The target is a glutaredoxin domain-containing protein from a Vulcanimicrobiota bacterium.

Target sequence: MEETTIYTKPGCPYCAAAMDDFRTRKVAFRQVDVQHDLTAREEMRRLSGGLRVPTIVHPDGKVDVGFDGF

Starting nanobody, numbered sequentially along the chain: EVQLVESGGGLVQPGGSLRLSCVGSGRTLSDSLMGWYRQAPGQEPEFLARISIRGRTTYADSVKGRFTISRDLAKSTVYLQMDYLKPEDTAVYYCNAYARGFSAPAWGQGTQVTVSS

Modelled complex:
Amino acid sequence: MEETTIYTKPGCPYCAAAMDDFRTRKVAFRQVDVQHDLTAREEMRRLSGGLRVPTIVHPDGKVDVGFDGF
Amino acid sequence: EVQLVESGGGLVQPGGSLRLSCVGSGRTLSDSLMGWYRQAPGQEPEFLARISIRGRTTYADSVKGRFTISRDLAKSTVYLQMDYLKPEDTAVYYCNAYARGFSAPAWGQGTQVTVSS
Repeated sequence: MEETTIYTKPGCPYCAAAMDDFRTRKVAFRQVDVQHDLTAREEMRRLSGGLRVPTIVHPDGKVDVGFDGF
Repeated sequence: EVQLVESGGGLVQPGGSLRLSCVGSGRTLSDSLMGWYRQAPGQEPEFLARISIRGRTTYADSVKGRFTISRDLAKSTVYLQMDYLKPEDTAVYYCNAYARGFSAPAWGQGTQVTVSS
């Protein structure tokens, strides 16, 4: 079963809030740093249409950009 | 580091209202994602409301329409207006802040809200 992927940057308050929300709801996830991984950054851009973090890719492939609309 | 102090809790009758305050120090709230949470004994913390760095608000379904988050940046204060309070709203209420550039949120000490006849 594929887990949730969250694309983040260091020091992003919305990224931190989203990951804490996942932990509280017991959602398994992996974090991908797009500030230091250029390949991951381009992957995020392709998936989301932009460079906004957080970008969340769900196991079913659905992509959410931002956290709580932010 | 940011320090947060909640106030405004207390005993209130069902159907009543309370306004909680969360005063921040150490940095501006304009750089912080602020939230309100509550925890009753023996339960996990519950998210209630969040106000983004740009001022957008989000609410948990359980309190939507009854609770309102707002802020006064000049006073470094975030508020939670709670209306139509019910006994099940009884809990310790906490505010937190996710500030730009930090790895963990800051939390206040909590303020007790008791809704009882």

All structures here are predicted, and every outcome comes from comparing them rather than from measurement.

## Design 1

Logged L33V+R100H+G101N. Predicted affinity for the target: worse than the start. In the starting nanobody, CDR1 residue L33 rests against target P13, Y14 and F70. In CDR3, R100 grazes the target and G101 forms a backbone-to-backbone hydrogen bond with target G11. The mutant has no reliable pose, so a smaller hydrophobic side chain and the loss of glycine's flexibility are only possible causes. The start remains the working design.

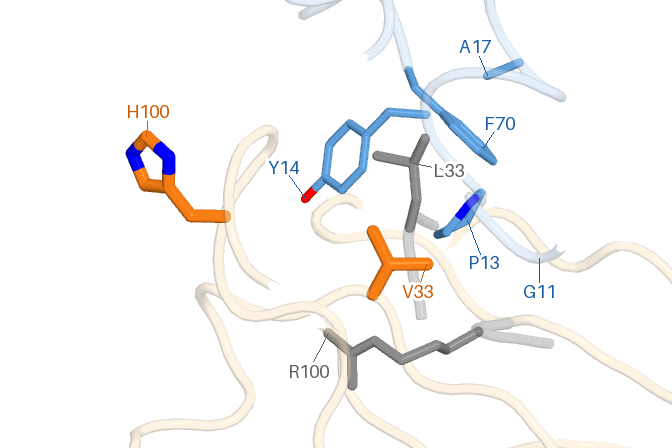
L33V and R100H near target G11, P13, Y14 and F70, with old side chains gray, new ones orange and target residues blue. Only one of the repeated predictions is pictured each time, with dashes for its possible hydrogen bonds; only those that persist from model to model count as bonds in the text.

## Design 2

If the binder takes on L33E+S52T+R100T, its engagement with the target is expected to weaken. Binder L33 and S52, in CDR2, both lie against the rings of target Y14 and F70. A charged glutamate plausibly suits this hydrophobic patch poorly, but the mutant's placement is uncertain and no mutation is isolated. The set is dropped.

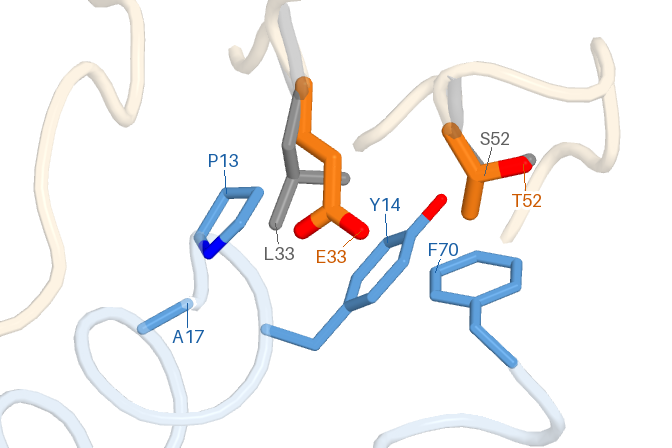
L33E and S52T, overlaid on the working design's pose, with target P13, Y14, A17 and F70.

## Design 3

In our screen, R56S+R100G+F102G is predicted to weaken binding. CDR2 residue R56 hydrogen-bonds to the backbone of target G69 and leans on F70, a reach serine probably lacks. Binder R100 and F102 only brush the target, though two more glycines could loosen CDR3. No dependable pose separates these explanations, and the working design stands.

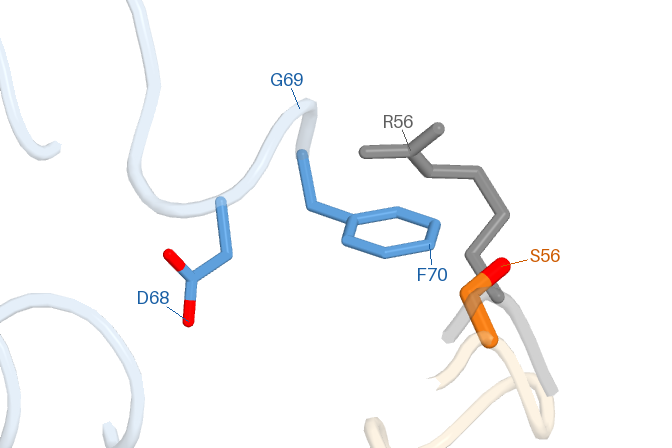
R56S beside target D68, G69 and F70.

## Design 4

Logged G101I. Predicted affinity: worsened. This mutation alone leaves the binder without a clear placement and is discarded. Since G101 bonds to target G11 through its backbone, a branched side chain may crowd that approach or disfavor the loop shape it needs.

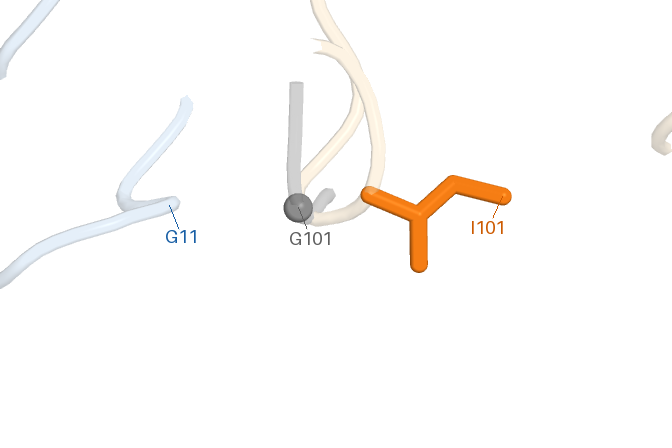
G101I, overlaid on the working design's pose, with target G11.

## Design 5

With I53L+A99K+S103D, the binder's engagement is predicted to be enhanced. In CDR3, S103 has no lasting contact, whereas D103 hydrogen-bonds to the backbone of target G11. In CDR2, L53 retains isoleucine's packing and backbone hydrogen bond with target Y14 but loses the packing against P13. Binder K99, like alanine, stays peripheral. The extra bond to G11 is a plausible source of the gain, although the mutations are not separated. All three enter the working design.

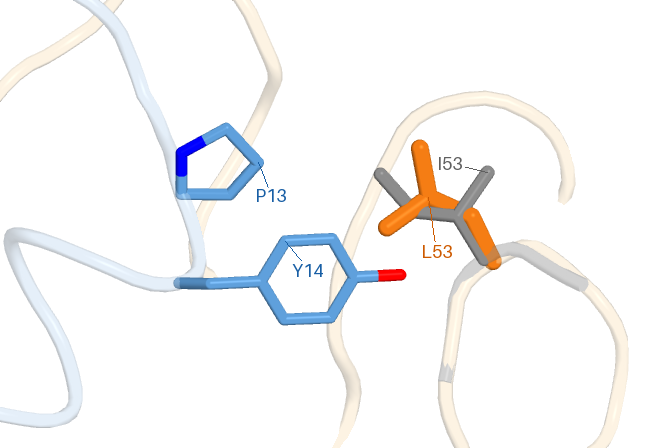
I53L beside target P13 and Y14.

## Design 6

In our screen, R56Q+Y98I+D103E is predicted to weaken binding sharply. CDR3 residue Y98 lies along the target's helical P13, A16, A17 and D20 and hydrogen-bonds to D20. Isoleucine has neither its broad ring nor its hydroxyl. The other mutations alter residues that bond to the backbone of target G69 and G11. Without a reliable pose, any of the three could be responsible, and none is kept.

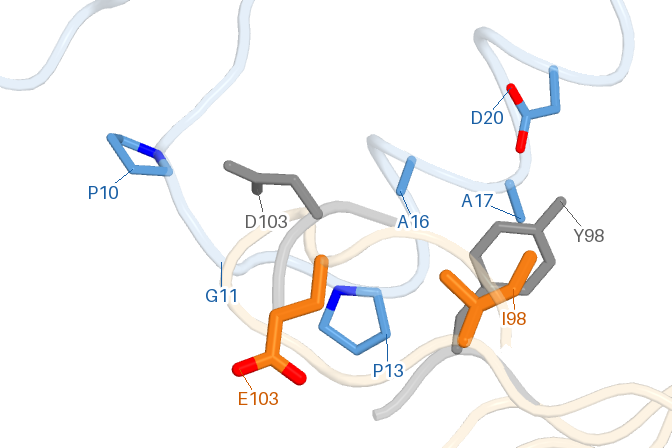
Y98I and D103E, overlaid on the working design's pose, with target G11, P13, A16, A17 and D20.

## Design 7

Logged K99F+R100E+G101R. Predicted affinity: much worse. Binder K99 and R100 only skim target G11 and P13, while G101 supplies a backbone hydrogen bond. The mutant cannot be placed with confidence and is rejected. Given design 4, losing the glycine is a likely contributor.

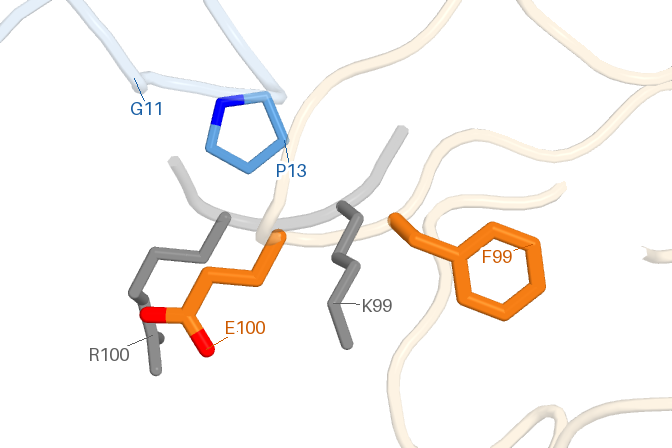
K99F and R100E near target G11 and P13.

## Design 8

If the binder takes on L29I+R54K+T57Q, its engagement is expected to strengthen. Positions 29 in CDR1 and 57 in CDR2 make no steady target contact before or after, and K54 just reaches target Y14. Elsewhere, binder L53 gains packing against target P13, while R56 stops packing against target G69. These small shifts do not clearly explain the gain. All three mutations join the working design.

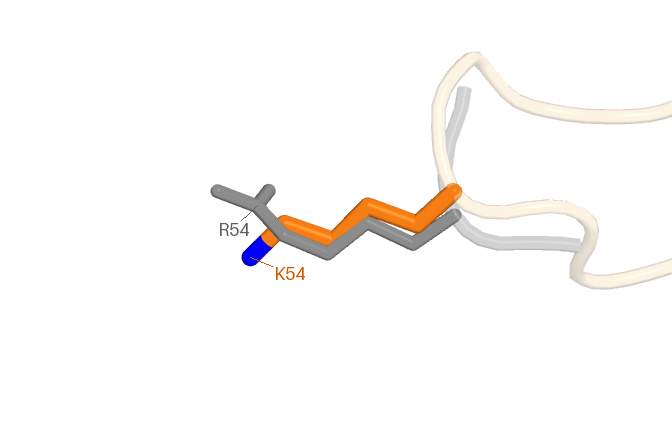
R54K, with no target residue near enough to be drawn.

## Design 9

In our screen, L33F+G101V+F102L is predicted to weaken binding greatly. A bulkier ring replaces the leucine lying against target Y14, and a branched valine replaces the glycine bonded to target G11. Binder F102 has little contact to lose. Crowding at 33 or 101 is plausible, but no trustworthy pose confirms it. The set is dropped.

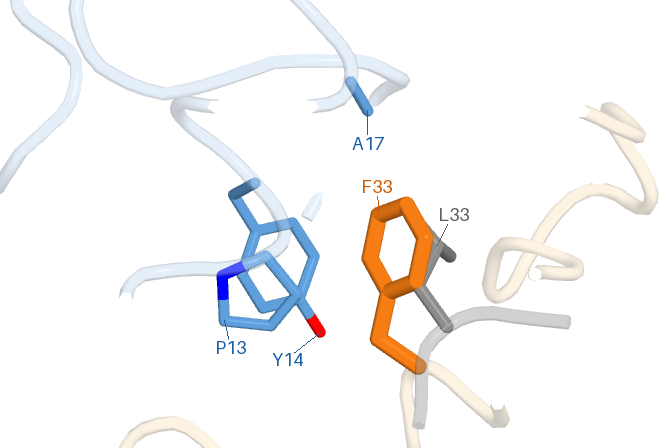
L33F near target P13, Y14 and A17.

## Design 10

Logged L33I+R56G+D103P. Predicted affinity: much worse. Isoleucine reshapes the side chain facing target Y14, glycine removes the one resting on target F70, and proline lacks aspartate's hydrogen-bonding groups for target G11. The mutant's placement is unresolved, leaving each share unknown. The working design stands.

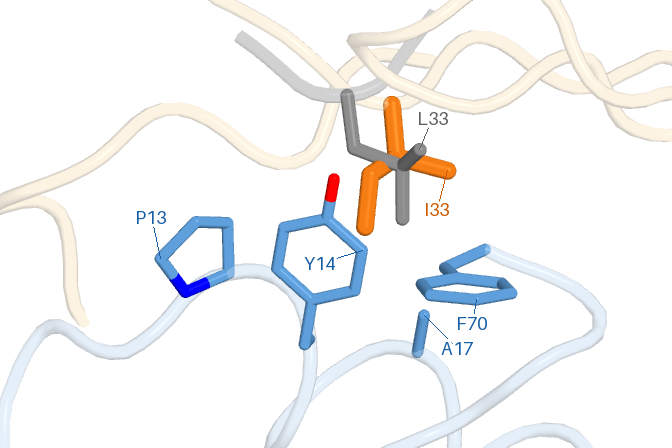
L33I near target P13, Y14, A17 and F70.

## Design 11

With R50S, the binder's engagement is expected to be severely impaired. CDR2 residue R50 forms a salt bridge with target D68 and lies against F67. Serine has neither the charge nor the length for this, and no convincing pose remains. This single mutation marks R50 as a likely anchor on the target's F67–F70 loop, and the arginine stays.

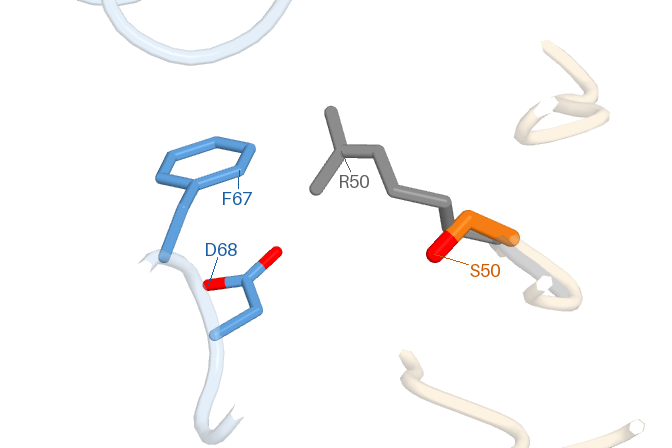
R50S, overlaid on the working design's pose, with target F67 and D68.

## Design 12

In our screen, L33F alone is predicted to weaken binding. Leucine packs against target Y14, while phenylalanine also reaches P13, A17 and F67, and the interface rearranges. Binder R50 leaves target F67 and D68 for a salt bridge with D20 and contact with D21. Binder Y37 gains a hydrogen bond to target D20, and L53 loses its backbone bond to target Y14. The larger ring seems to win its contacts by displacing better ones, so L33 stays.

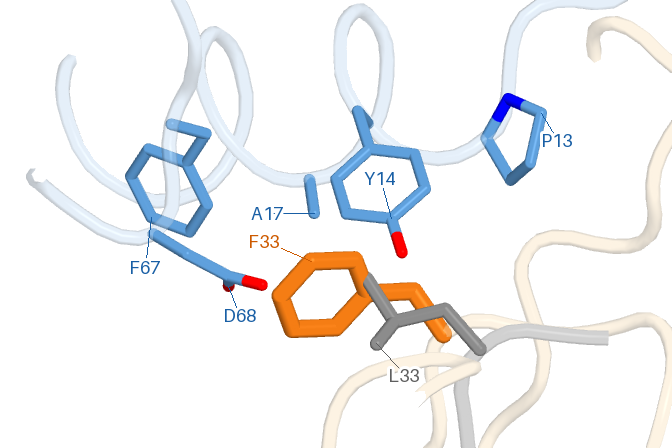
L33F among target P13, Y14, A17, F67 and D68.

## Design 13

Logged K54S+T58Y+D103G. Predicted affinity: worsened. In CDR2, T58 touches target D68, whereas Y58 lies against G69 and F70, and binder R56 loses its own F70 contact. G103 gives up the bond to target G11 and only grazes A16, while position 54 stays marginal. The tyrosine's new packing apparently fails to offset these losses, and nothing carries forward.

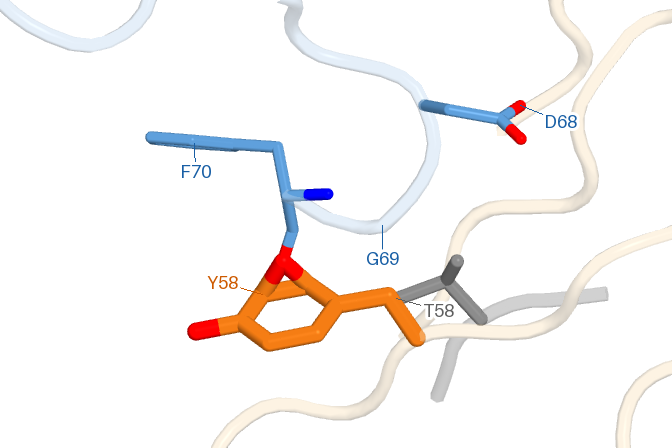
T58Y beside target D68, G69 and F70.

## Design 14

If the binder takes on L53I+T58N+D103S, its engagement is predicted to fall steeply. I53 keeps both interactions with target Y14 but loses P13, and N58 touches target D68 as threonine does. S103 loses the hydrogen bond to target G11. The reversions at 53 and 103 thus look like the main costs. The set is discarded.

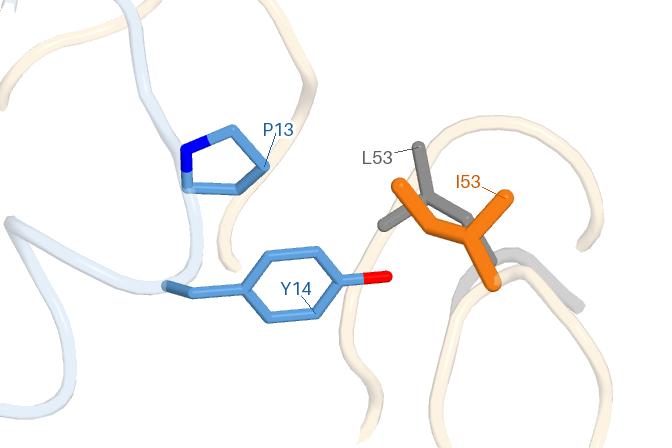
L53I beside target P13 and Y14.

## Design 15

In our screen, D103P alone is predicted to weaken binding greatly. Proline loses the hydrogen bond to target G11 and merely brushes A16, and binder L53 stops packing against target P13. This supports the value of the aspartate's bond, though proline may also distort the CDR3 backbone. D103 stays.

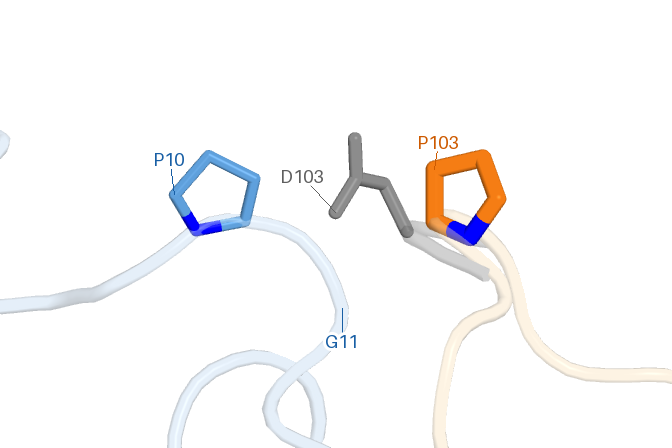
D103P near target P10 and G11.

## Design 16

Logged L33I+R56F+P105N. Predicted affinity: much worse. Binder L33 and R56 rest on target Y14 and F70 respectively. P105 scarcely reaches target D20 but may stiffen CDR3. With no credible pose, the contacts cannot tell altered packing from a looser loop. The working design is unchanged.

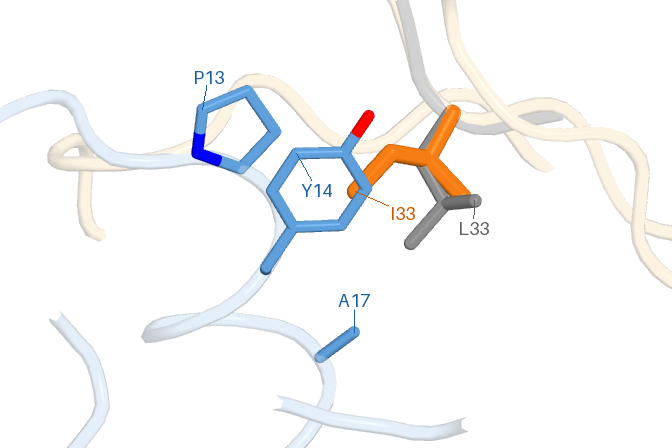
L33I, overlaid on the working design's pose, with target P13, Y14 and A17.

## Design 17

With T58R, the binder's engagement is predicted to be enhanced. Threonine only packs against target D68. Arginine keeps that contact, reaches F70 and hydrogen-bonds to the backbone of D68 and G69. Its length and hydrogen-bond donors appear well suited to this loop's carbonyls. Binder L33 also gains packing against target F67 and F70, and R50 against target F70. T58R enters the working design.

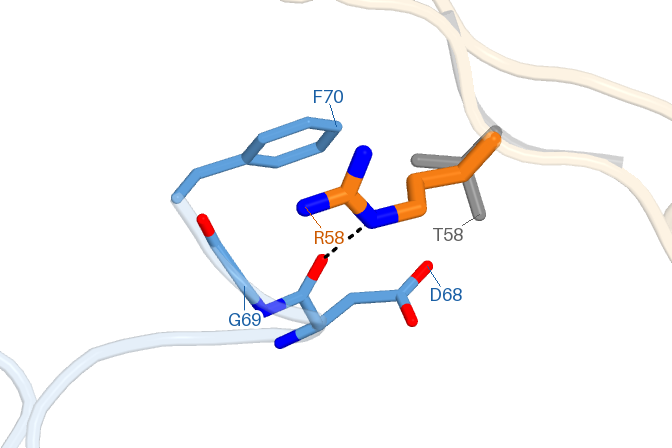
T58R beside target D68, G69 and F70.

## What this target wants from a binder

The best design overall carries L29I+I53L+R54K+T57Q+T58R+A99K+S103D. It is predicted to bind far better than the start, with moderate confidence in the modelled interface.

Final sequence: EVQLVESGGGLVQPGGSLRLSCVGSGRTISDSLMGWYRQAPGQEPEFLARISLKGRQRYADSVKGRFTISRDLAKSTVYLQMDYLKPEDTAVYYCNAYKRGFDAPAWGQGTQVTVSS

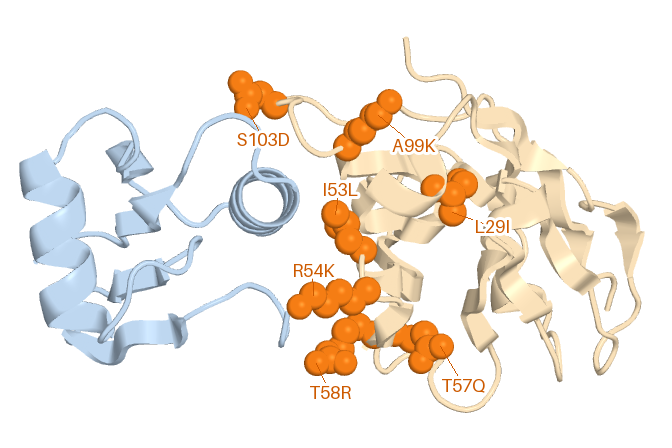
The final complex, with the target pale blue, the binder pale orange and side chains that differ from the start as orange spheres.

At the target's F67–F70 loop, the predictions favor long, positively charged side chains: binder R50 for the salt bridge with target D68, and R58 for hydrogen bonds to the loop's backbone. Single mutations support both. Binder R56 adds packing against target F70, though it is only ever replaced alongside other residues.

Around target P13 and Y14, they favor moderately sized hydrophobic residues, with leucine at binder 33 and 53 accompanied by the small S52. Binder Y98 covers the helical surface and hydrogen-bonds to target D20. The evidence for 52, 53 and 98 rests on contacts and combined mutations. At the backbone of target G11, the favored pair is glycine at 101 and aspartate at 103.

The predictions argue against shortening R50 to serine, adding a side chain at 101 or giving up the aspartate at 103. They also disfavor phenylalanine at 33, which touches more of the target but costs the D68 salt bridge and the Y14 hydrogen bond.